User: The target is ubiquitin ligase sinat5 from Gammaproteobacteria, possibly a single domain of it.

Target sequence: MAYQITCPSCQQEGLDPRFATTTCVHCAKQFNLVAYCPTCHAELERLQACGAVDYFCNSCNSMISKRQAEYKLTPV

Starting minibinder sequence: SLMRRMVERFERLFVVPLRRHARRFFEEGRPEERGPVLAIAAQGLSAGRSLLNAINASNLSAAEKKELKHRVKMDMHFMFTIYQGAAAQ

The predicted pose of the binder on its target:
Amino acid sequence: MAYQITCPSCQQEGLDPRFATTTCVHCAKQFNLVAYCPTCHAELERLQACGAVDYFCNSCNSMISKRQAEYKLTPV
Amino acid sequence: SLMRRMVERFERLFVVPLRRHARRFFEEGRPEERGPVLAIAAQGLSAGRSLLNAINASNLSAAEKKELKHRVKMDMHFMFTIYQGAAAQ
């Protein structure tokens, strides 16, 4: 099952963190999403290959999973 | 350059054999391949982290560093994805 994060508008899990701009599947509210490293708090780089998206911390030189990343959402 | 040869060696040591073992495990359904898949991917991710540090410390141009780091990151993303898939089994 694809990982989804909680929408701050409707409080349901409905935001896909693979996209920098993501729309809640339940309430259609749109957000800009920025991911941060849980260890050093640096902004993460999205790496994409063949539909797979995960994060990379350029400070730690480490792959960061979507479940491990810390997210900040701001309304569009 | 020396760094490019190190990246190519990294790929031969980890990416190539990981692709082979991953095919055997995921596509051909050989459960004995799970251990090799996890081990090679984990070792490759650790080696990739060290290689990125070496690229950063090198005297290459900023453009060549960016090119080689991107290549290594894509290799690490592949290995990470394979590791996660095998670990979930």

Expert: All structures and binding effects here are predictions rather than measurements, so they may be mistaken.

User: What does Arg49Gln + Asn53Gln do to the starting binder?

Expert: The pair is expected to enhance affinity and becomes the best design so far. Both positions are in binder helix 2. Arg49 rests against target Asn61, while Gln49 keeps that contact and adds hydrogen bonds to target Ser62 and the Cys60 backbone. Binder Gln53 only grazes target Asn61, giving up the hydrogen bond Asn53 makes. The new bonds may outweigh that loss, but neither substitution is tested alone.

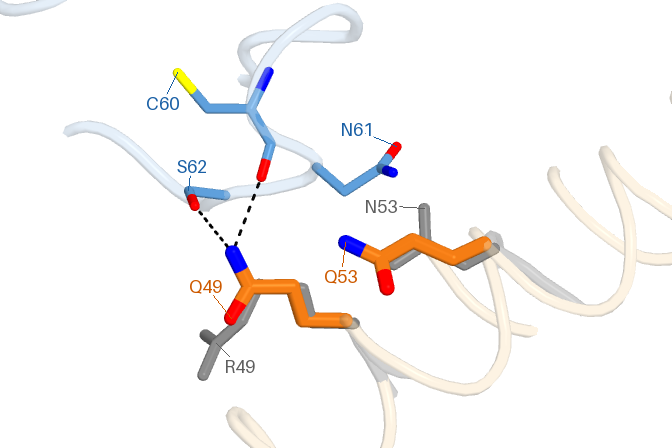
Arg49Gln + Asn53Gln, with old side chains in gray, new ones in orange, and target Cys60, Asn61 and Ser62 in blue. Dashes in these pictures mark polar contacts in a single prediction; only those that persist from model to model count as bonds in the text.

User: What about His77Leu, in helix 3?

Expert: Predicted affinity increases, so His77Leu is carried forward. Leucine keeps histidine's contacts with target Leu47, Gln48 and Met63 and adds Ala49, but leaves Ala52 and loses the hydrogen bond to Asp54. Binder Gln84 now bonds to that aspartate, and binder Phe80 reaches target Ile64. A nonpolar side chain plausibly suits this largely hydrophobic patch of the target's strands.

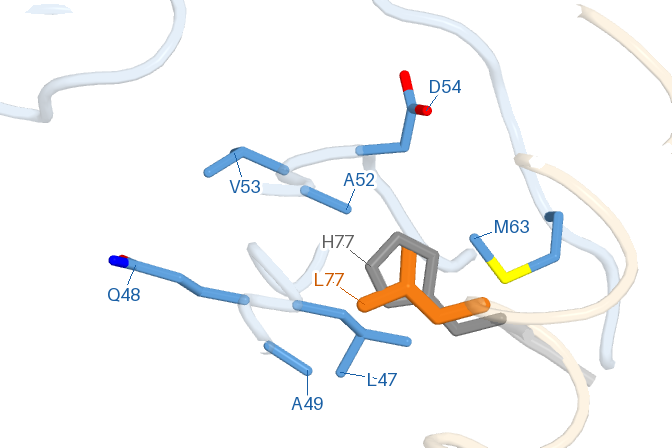
His77Leu beside target Leu47, Gln48, Ala49, Asp54 and Met63.

User: And Leu77Trp at the same position?

Expert: The modelled interaction gets weaker, and Leu77 stays. Tryptophan retains leucine's partners, adds target Ala52 and Val53, and hydrogen-bonds to Asp54. However, binder Met76 loses target Met63, and binder Phe80 loses target Asp54 and Ile64. The bulky ring may gain its contacts at its neighbors' expense.

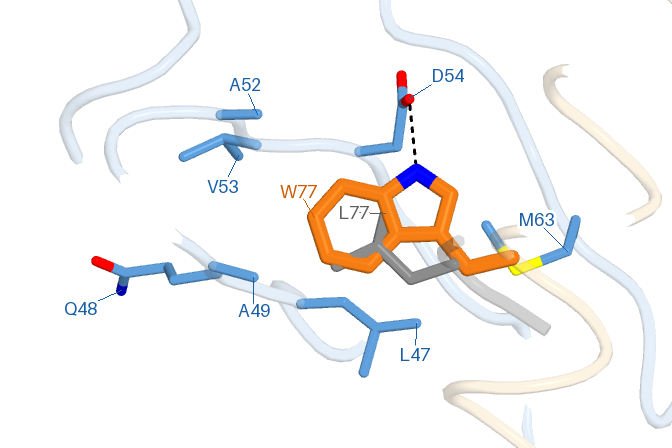
Leu77Trp with target Leu47, Ala52, Val53, Asp54 and Met63.

User: How does His70Gln compare with the best design so far?

Expert: Predicted affinity is about the same, so His70 is retained. This helix 3 histidine has no steady contact with the target, and glutamine only brushes target Glu45, probably too lightly to matter.

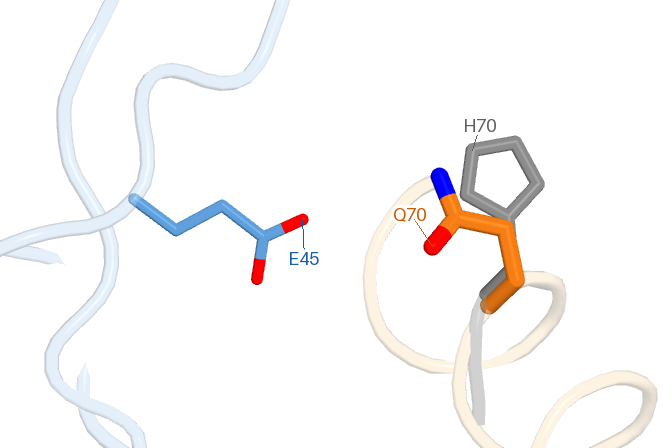
His70Gln near target Glu45.

User: What happens with Phe80Ala?

Expert: Phe80Ala is expected to reduce affinity and is not kept. From helix 3, the phenylalanine ring lies against target Asp54, Met63, Ile64 and Ser65. Alanine reaches only Met63, so the loss of that broad packing surface is the likely cause.

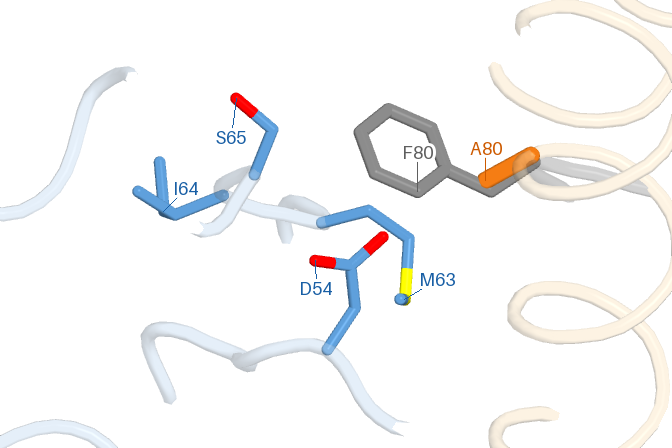
Phe80Ala with target Asp54, Met63, Ile64 and Ser65.

User: How does Leu77Pro fare?

Expert: The modelled interaction is essentially unchanged, and leucine remains. Proline still touches target Leu47, Ala49 and Met63 but not Gln48, and binder Gln84 loses its hydrogen bond to target Asp54. Proline also tends to disrupt helices, and the contacts do not explain why it is tolerated here.

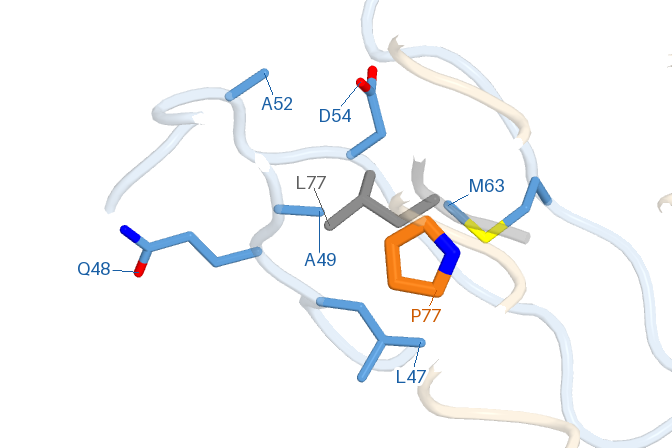
Leu77Pro among target Leu47, Gln48, Ala49 and Met63.

User: Back in helix 2, what does Gln49Phe do?

Expert: Predicted affinity decreases, so Gln49 stays. Phenylalanine maintains contact with target Asn61, but its ring cannot make glutamine's hydrogen bonds to target Ser62 and the Cys60 backbone. A new contact between binder Leu77 and target Asp54 apparently does not compensate, which suggests that those polar bonds matter.

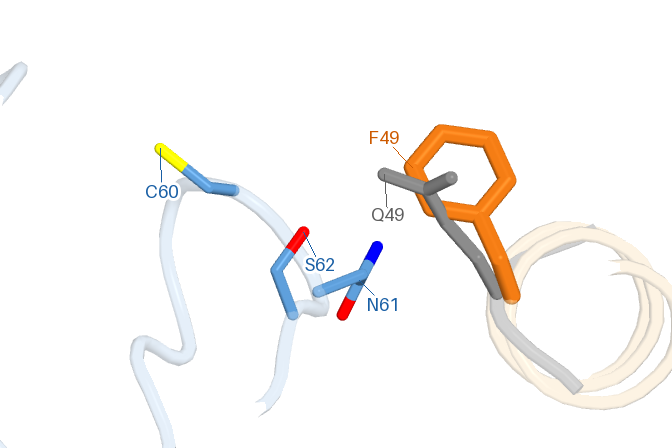
Gln49Phe beside target Cys60, Asn61 and Ser62.

User: What about the variant Asn56Ser + Lys73Met?

Expert: Together they weaken the modelled interaction, and neither is adopted. In helix 3, Lys73 forms a salt bridge with target Glu45 and a hydrogen bond to Asn58. Methionine loses both while preserving the packing against target Leu47 and Phe56. In helix 2, Ser56 loses the faint contact Asn56 has with target Asn61. Removing lysine's charged tip seems the likelier cause, though the substitutions are not separated.

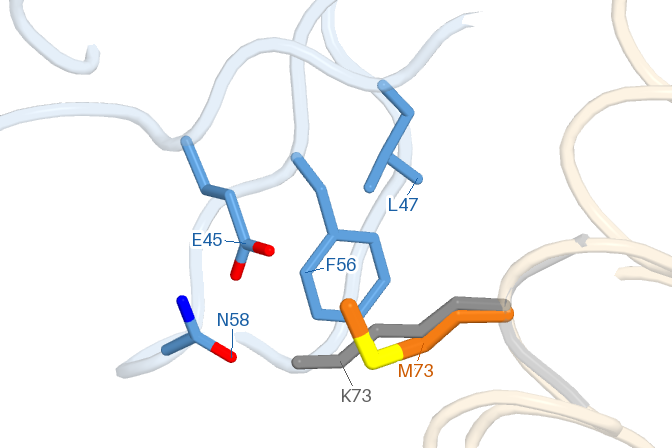
Lys73Met with target Glu45, Leu47, Phe56 and Asn58.

User: What is the effect of Phe80Tyr?

Expert: It is expected to reduce affinity, so Phe80 remains. Tyrosine stays against target Asp54, Met63 and Ser65 and gains a hydrogen bond to the Ser65 backbone. Contact with target Ile64 disappears, as does the bond from binder Gln84 to target Asp54. Accommodating the hydroxyl may shift the ring into a less favorable position.

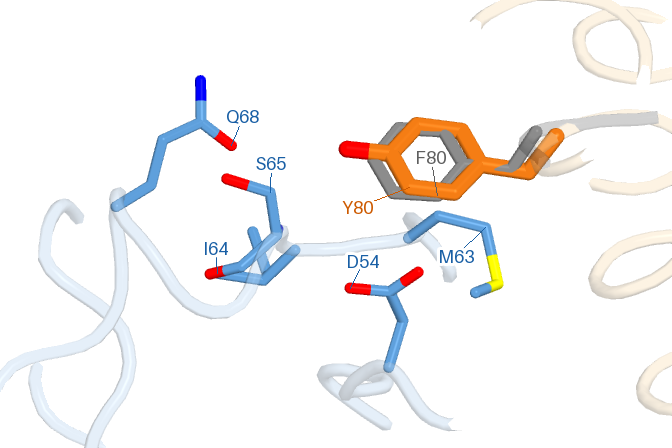
Phe80Tyr near target Asp54, Met63, Ile64, Ser65 and Gln68.

User: And Gln49Met + Phe80Leu?

Expert: Predicted affinity decreases sharply, and the variant is set aside. Met49 touches target Asn61 but lacks glutamine's hydrogen bonds to Cys60 and Ser62. Leu80 keeps target Asp54 and Met63 but not Ile64 or Ser65, and binder Gln84 no longer bonds to Asp54. Losses on both helices probably add up, although each substitution's share is unknown.

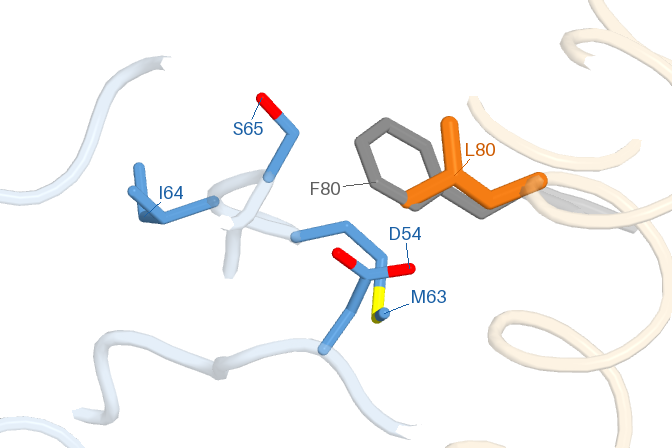
Phe80Leu with target Asp54, Met63, Ile64 and Ser65.

User: How does Phe80His compare?

Expert: Expected affinity holds about level, and Phe80 is kept. Histidine contacts target Asp54, Met63 and Ser65 but misses Ile64. It also hydrogen-bonds to Asp54, while binder Gln84 stops doing so. A flat ring with its own polar bond may make up for the smaller packing surface.

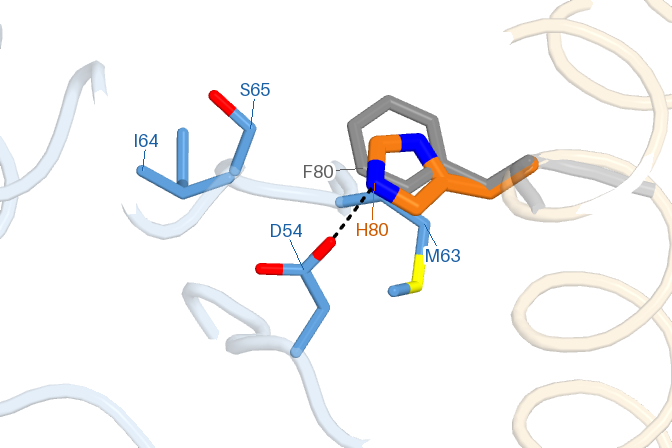
Phe80His beside target Asp54, Met63, Ile64 and Ser65.

User: What does Leu77Val do?

Expert: With valine the modelled interaction gets weaker, so Leu77 stays. The shorter side chain retains target Leu47, Ala49 and Met63 but loses Gln48, and the bond between binder Gln84 and target Asp54 goes too. Proline shows the same pattern without a predicted penalty, so these contacts alone do not explain the result.

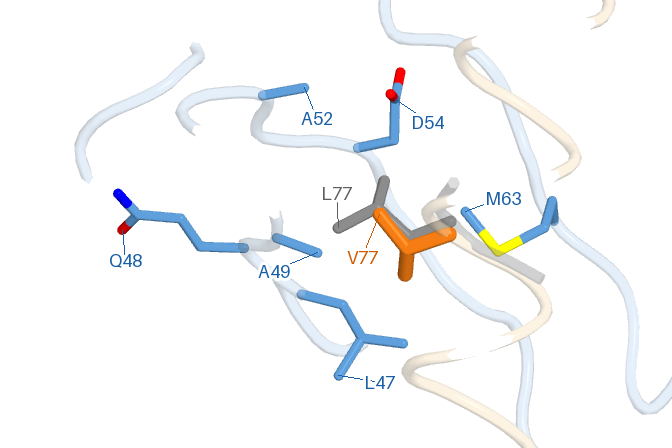
Leu77Val among target Leu47, Gln48, Ala49 and Met63.

User: What about Leu52Val, in helix 2?

Expert: Leu52Val is expected to enhance affinity, and it joins Gln49, Gln53 and Leu77 in the best design so far. Leucine and valine both sit against target Phe56 and Asn61. The smaller side chain may fit there more comfortably, but the unchanged partners offer no clear explanation.

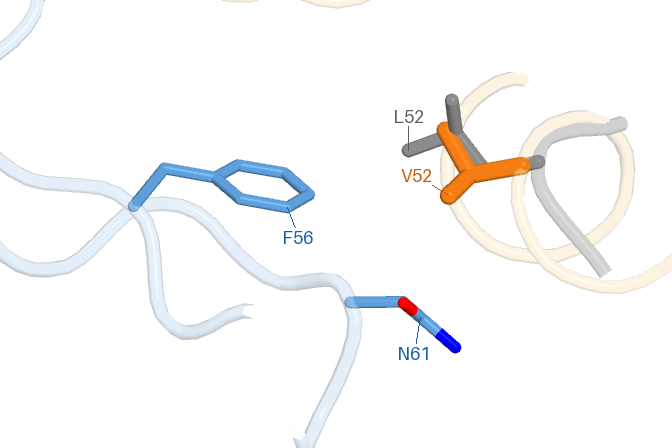
Leu52Val next to target Phe56 and Asn61.

User: On that design, what does Gln84Asn do?

Expert: Predicted affinity hardly moves, and Gln84 is retained. Glutamine reaches from helix 3 to hydrogen-bond with target Asp54, whereas the shorter asparagine has no stable target contact. This suggests that the bond contributes little, and that its loss in other variants is not enough to explain their outcomes.

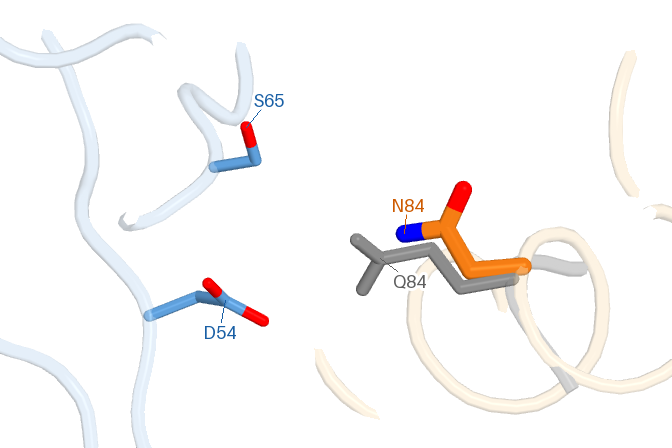
Gln84Asn near target Asp54 and Ser65.

User: How does Gln49Phe + Phe80Ile fare?

Expert: The modelled interaction gets much weaker, and neither substitution is kept. Phe49 again touches target Asn61 without bonding to Cys60 or Ser62. Ile80 only skims target Asp54 and Met63 and loses Ile64 and Ser65. Binder Val52 also loses target Phe56, and binder Gln84 its bond to Asp54, although binder Asn56 gains a hydrogen bond to target Asn61. Gln49Phe is unfavorable alone on an earlier design, and removing the ring at position 80 probably compounds that.

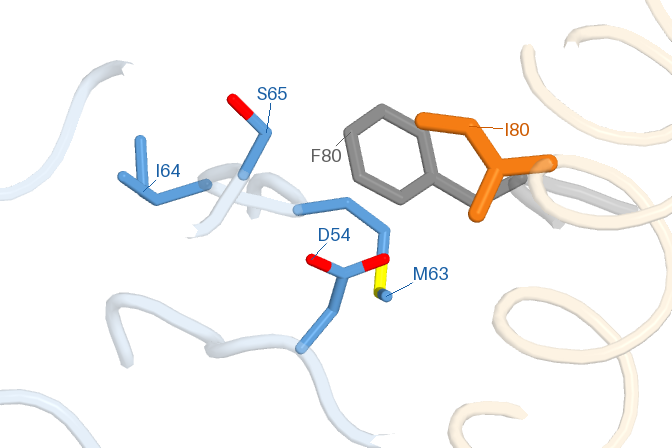
Phe80Ile with target Asp54, Met63, Ile64 and Ser65.

User: What happens with Asn59Asp?

Expert: No appreciable change in affinity is expected, so Asn59 stays. Neither residue makes steady target contact from this binder loop, which probably explains why the added negative charge has little effect.

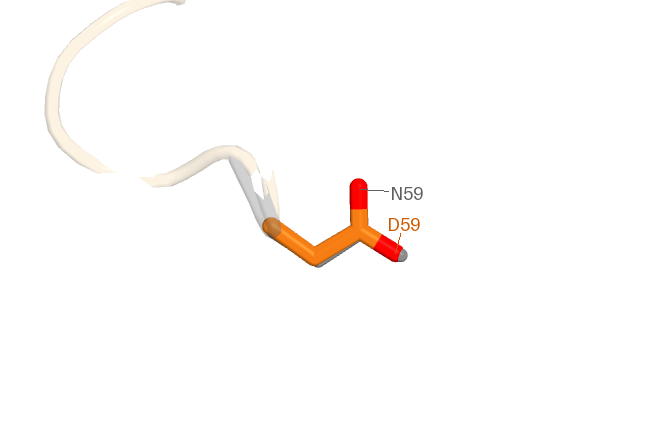
Asn59Asp, with no target residue close enough to be drawn.

User: And Leu77Met?

Expert: Predicted affinity decreases, leaving leucine in place. Methionine keeps all of leucine's partners and extends to target Ala52 and Val53, while binder Gln84 loses its bond to target Asp54. As with tryptophan, wider contact does not mean a better fit. One possible cost is holding a long, flexible side chain still.

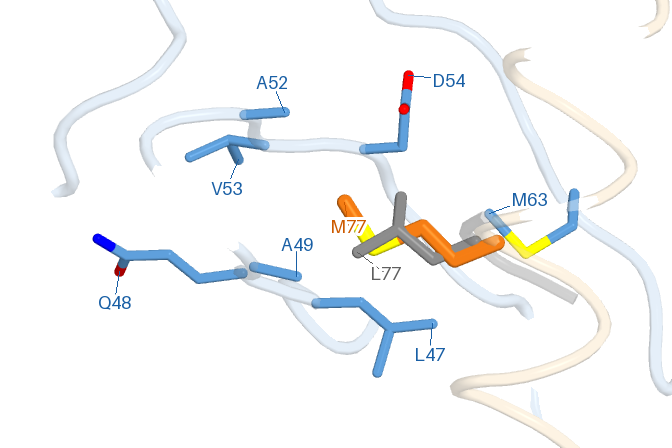
Leu77Met beside target Leu47, Gln48, Ala49, Ala52, Val53 and Met63.

User: What does Lys73Ser + Phe80Tyr do?

Expert: This variant is expected to reduce affinity greatly and is not adopted. Its bound arrangement cannot be predicted reliably, so the new contacts are unknown. Serine is short and uncharged, and cannot reproduce the salt bridge from binder Lys73 to target Glu45. Tyrosine alters the ring that covers target Asp54, Met63, Ile64 and Ser65, and is unfavorable alone on an earlier design. Both may contribute.

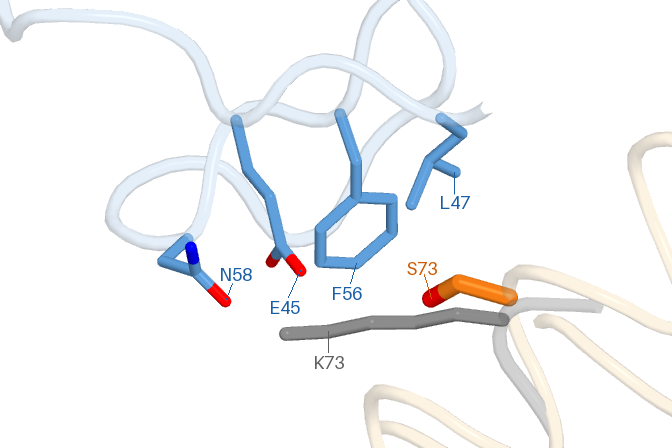
Lys73Ser with target Glu45, Leu47, Phe56 and Asn58.

User: Which design is best overall?

Expert: It carries Arg49Gln + Leu52Val + Asn53Gln + His77Leu. Its predicted affinity is far higher than that of the starting binder, and its interface is modelled with confidence.

Final sequence: SLMRRMVERFERLFVVPLRRHARRFFEEGRPEERGPVLAIAAQGLSAGQSLVQAINASNLSAAEKKELKHRVKMDMLFMFTIYQGAAAQ

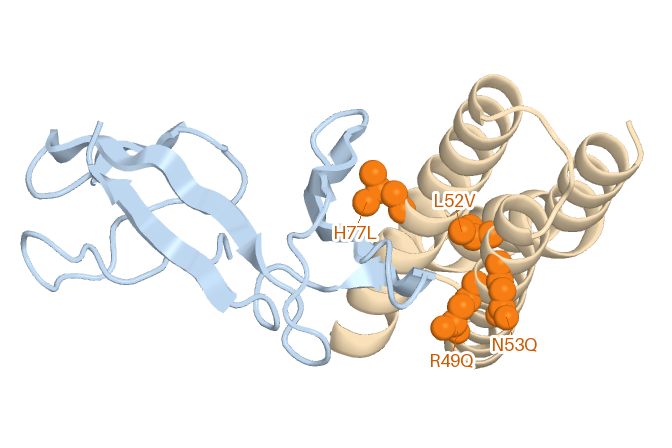
The whole final complex, with the target in pale blue, the binder in pale orange, and side chains that differ from the start as orange spheres.

User: What does this target want from a binder?

Expert: The predictions favor well-fitted nonpolar side chains over target Leu47, Phe56 and Met63, with polar partners alongside. On binder helix 2, that means glutamine at 49 to hydrogen-bond with target Cys60 and Ser62, and valine rather than leucine at 52 against target Phe56. On helix 3, they favor lysine at 73 facing target Glu45 and Asn58, although its replacements appear only in paired substitutions. Position 77 suits leucine, with proline unexpectedly comparable, and position 80 suits a flat ring, either phenylalanine or histidine. Binder Met74 and Met76 complete the hydrophobic surface but are never varied, while the substitutions at binder positions 59, 70 and 84 make little difference.

In the binder, the predictions argue against a nonpolar residue at 49, losing the charge at 73, and tryptophan, methionine or valine at 77. At 80 they disfavor alanine and tyrosine, and probably leucine and isoleucine, which appear only in pairs. Overall, they favor side chains that match the local shape and chemistry over those that simply touch more of the target.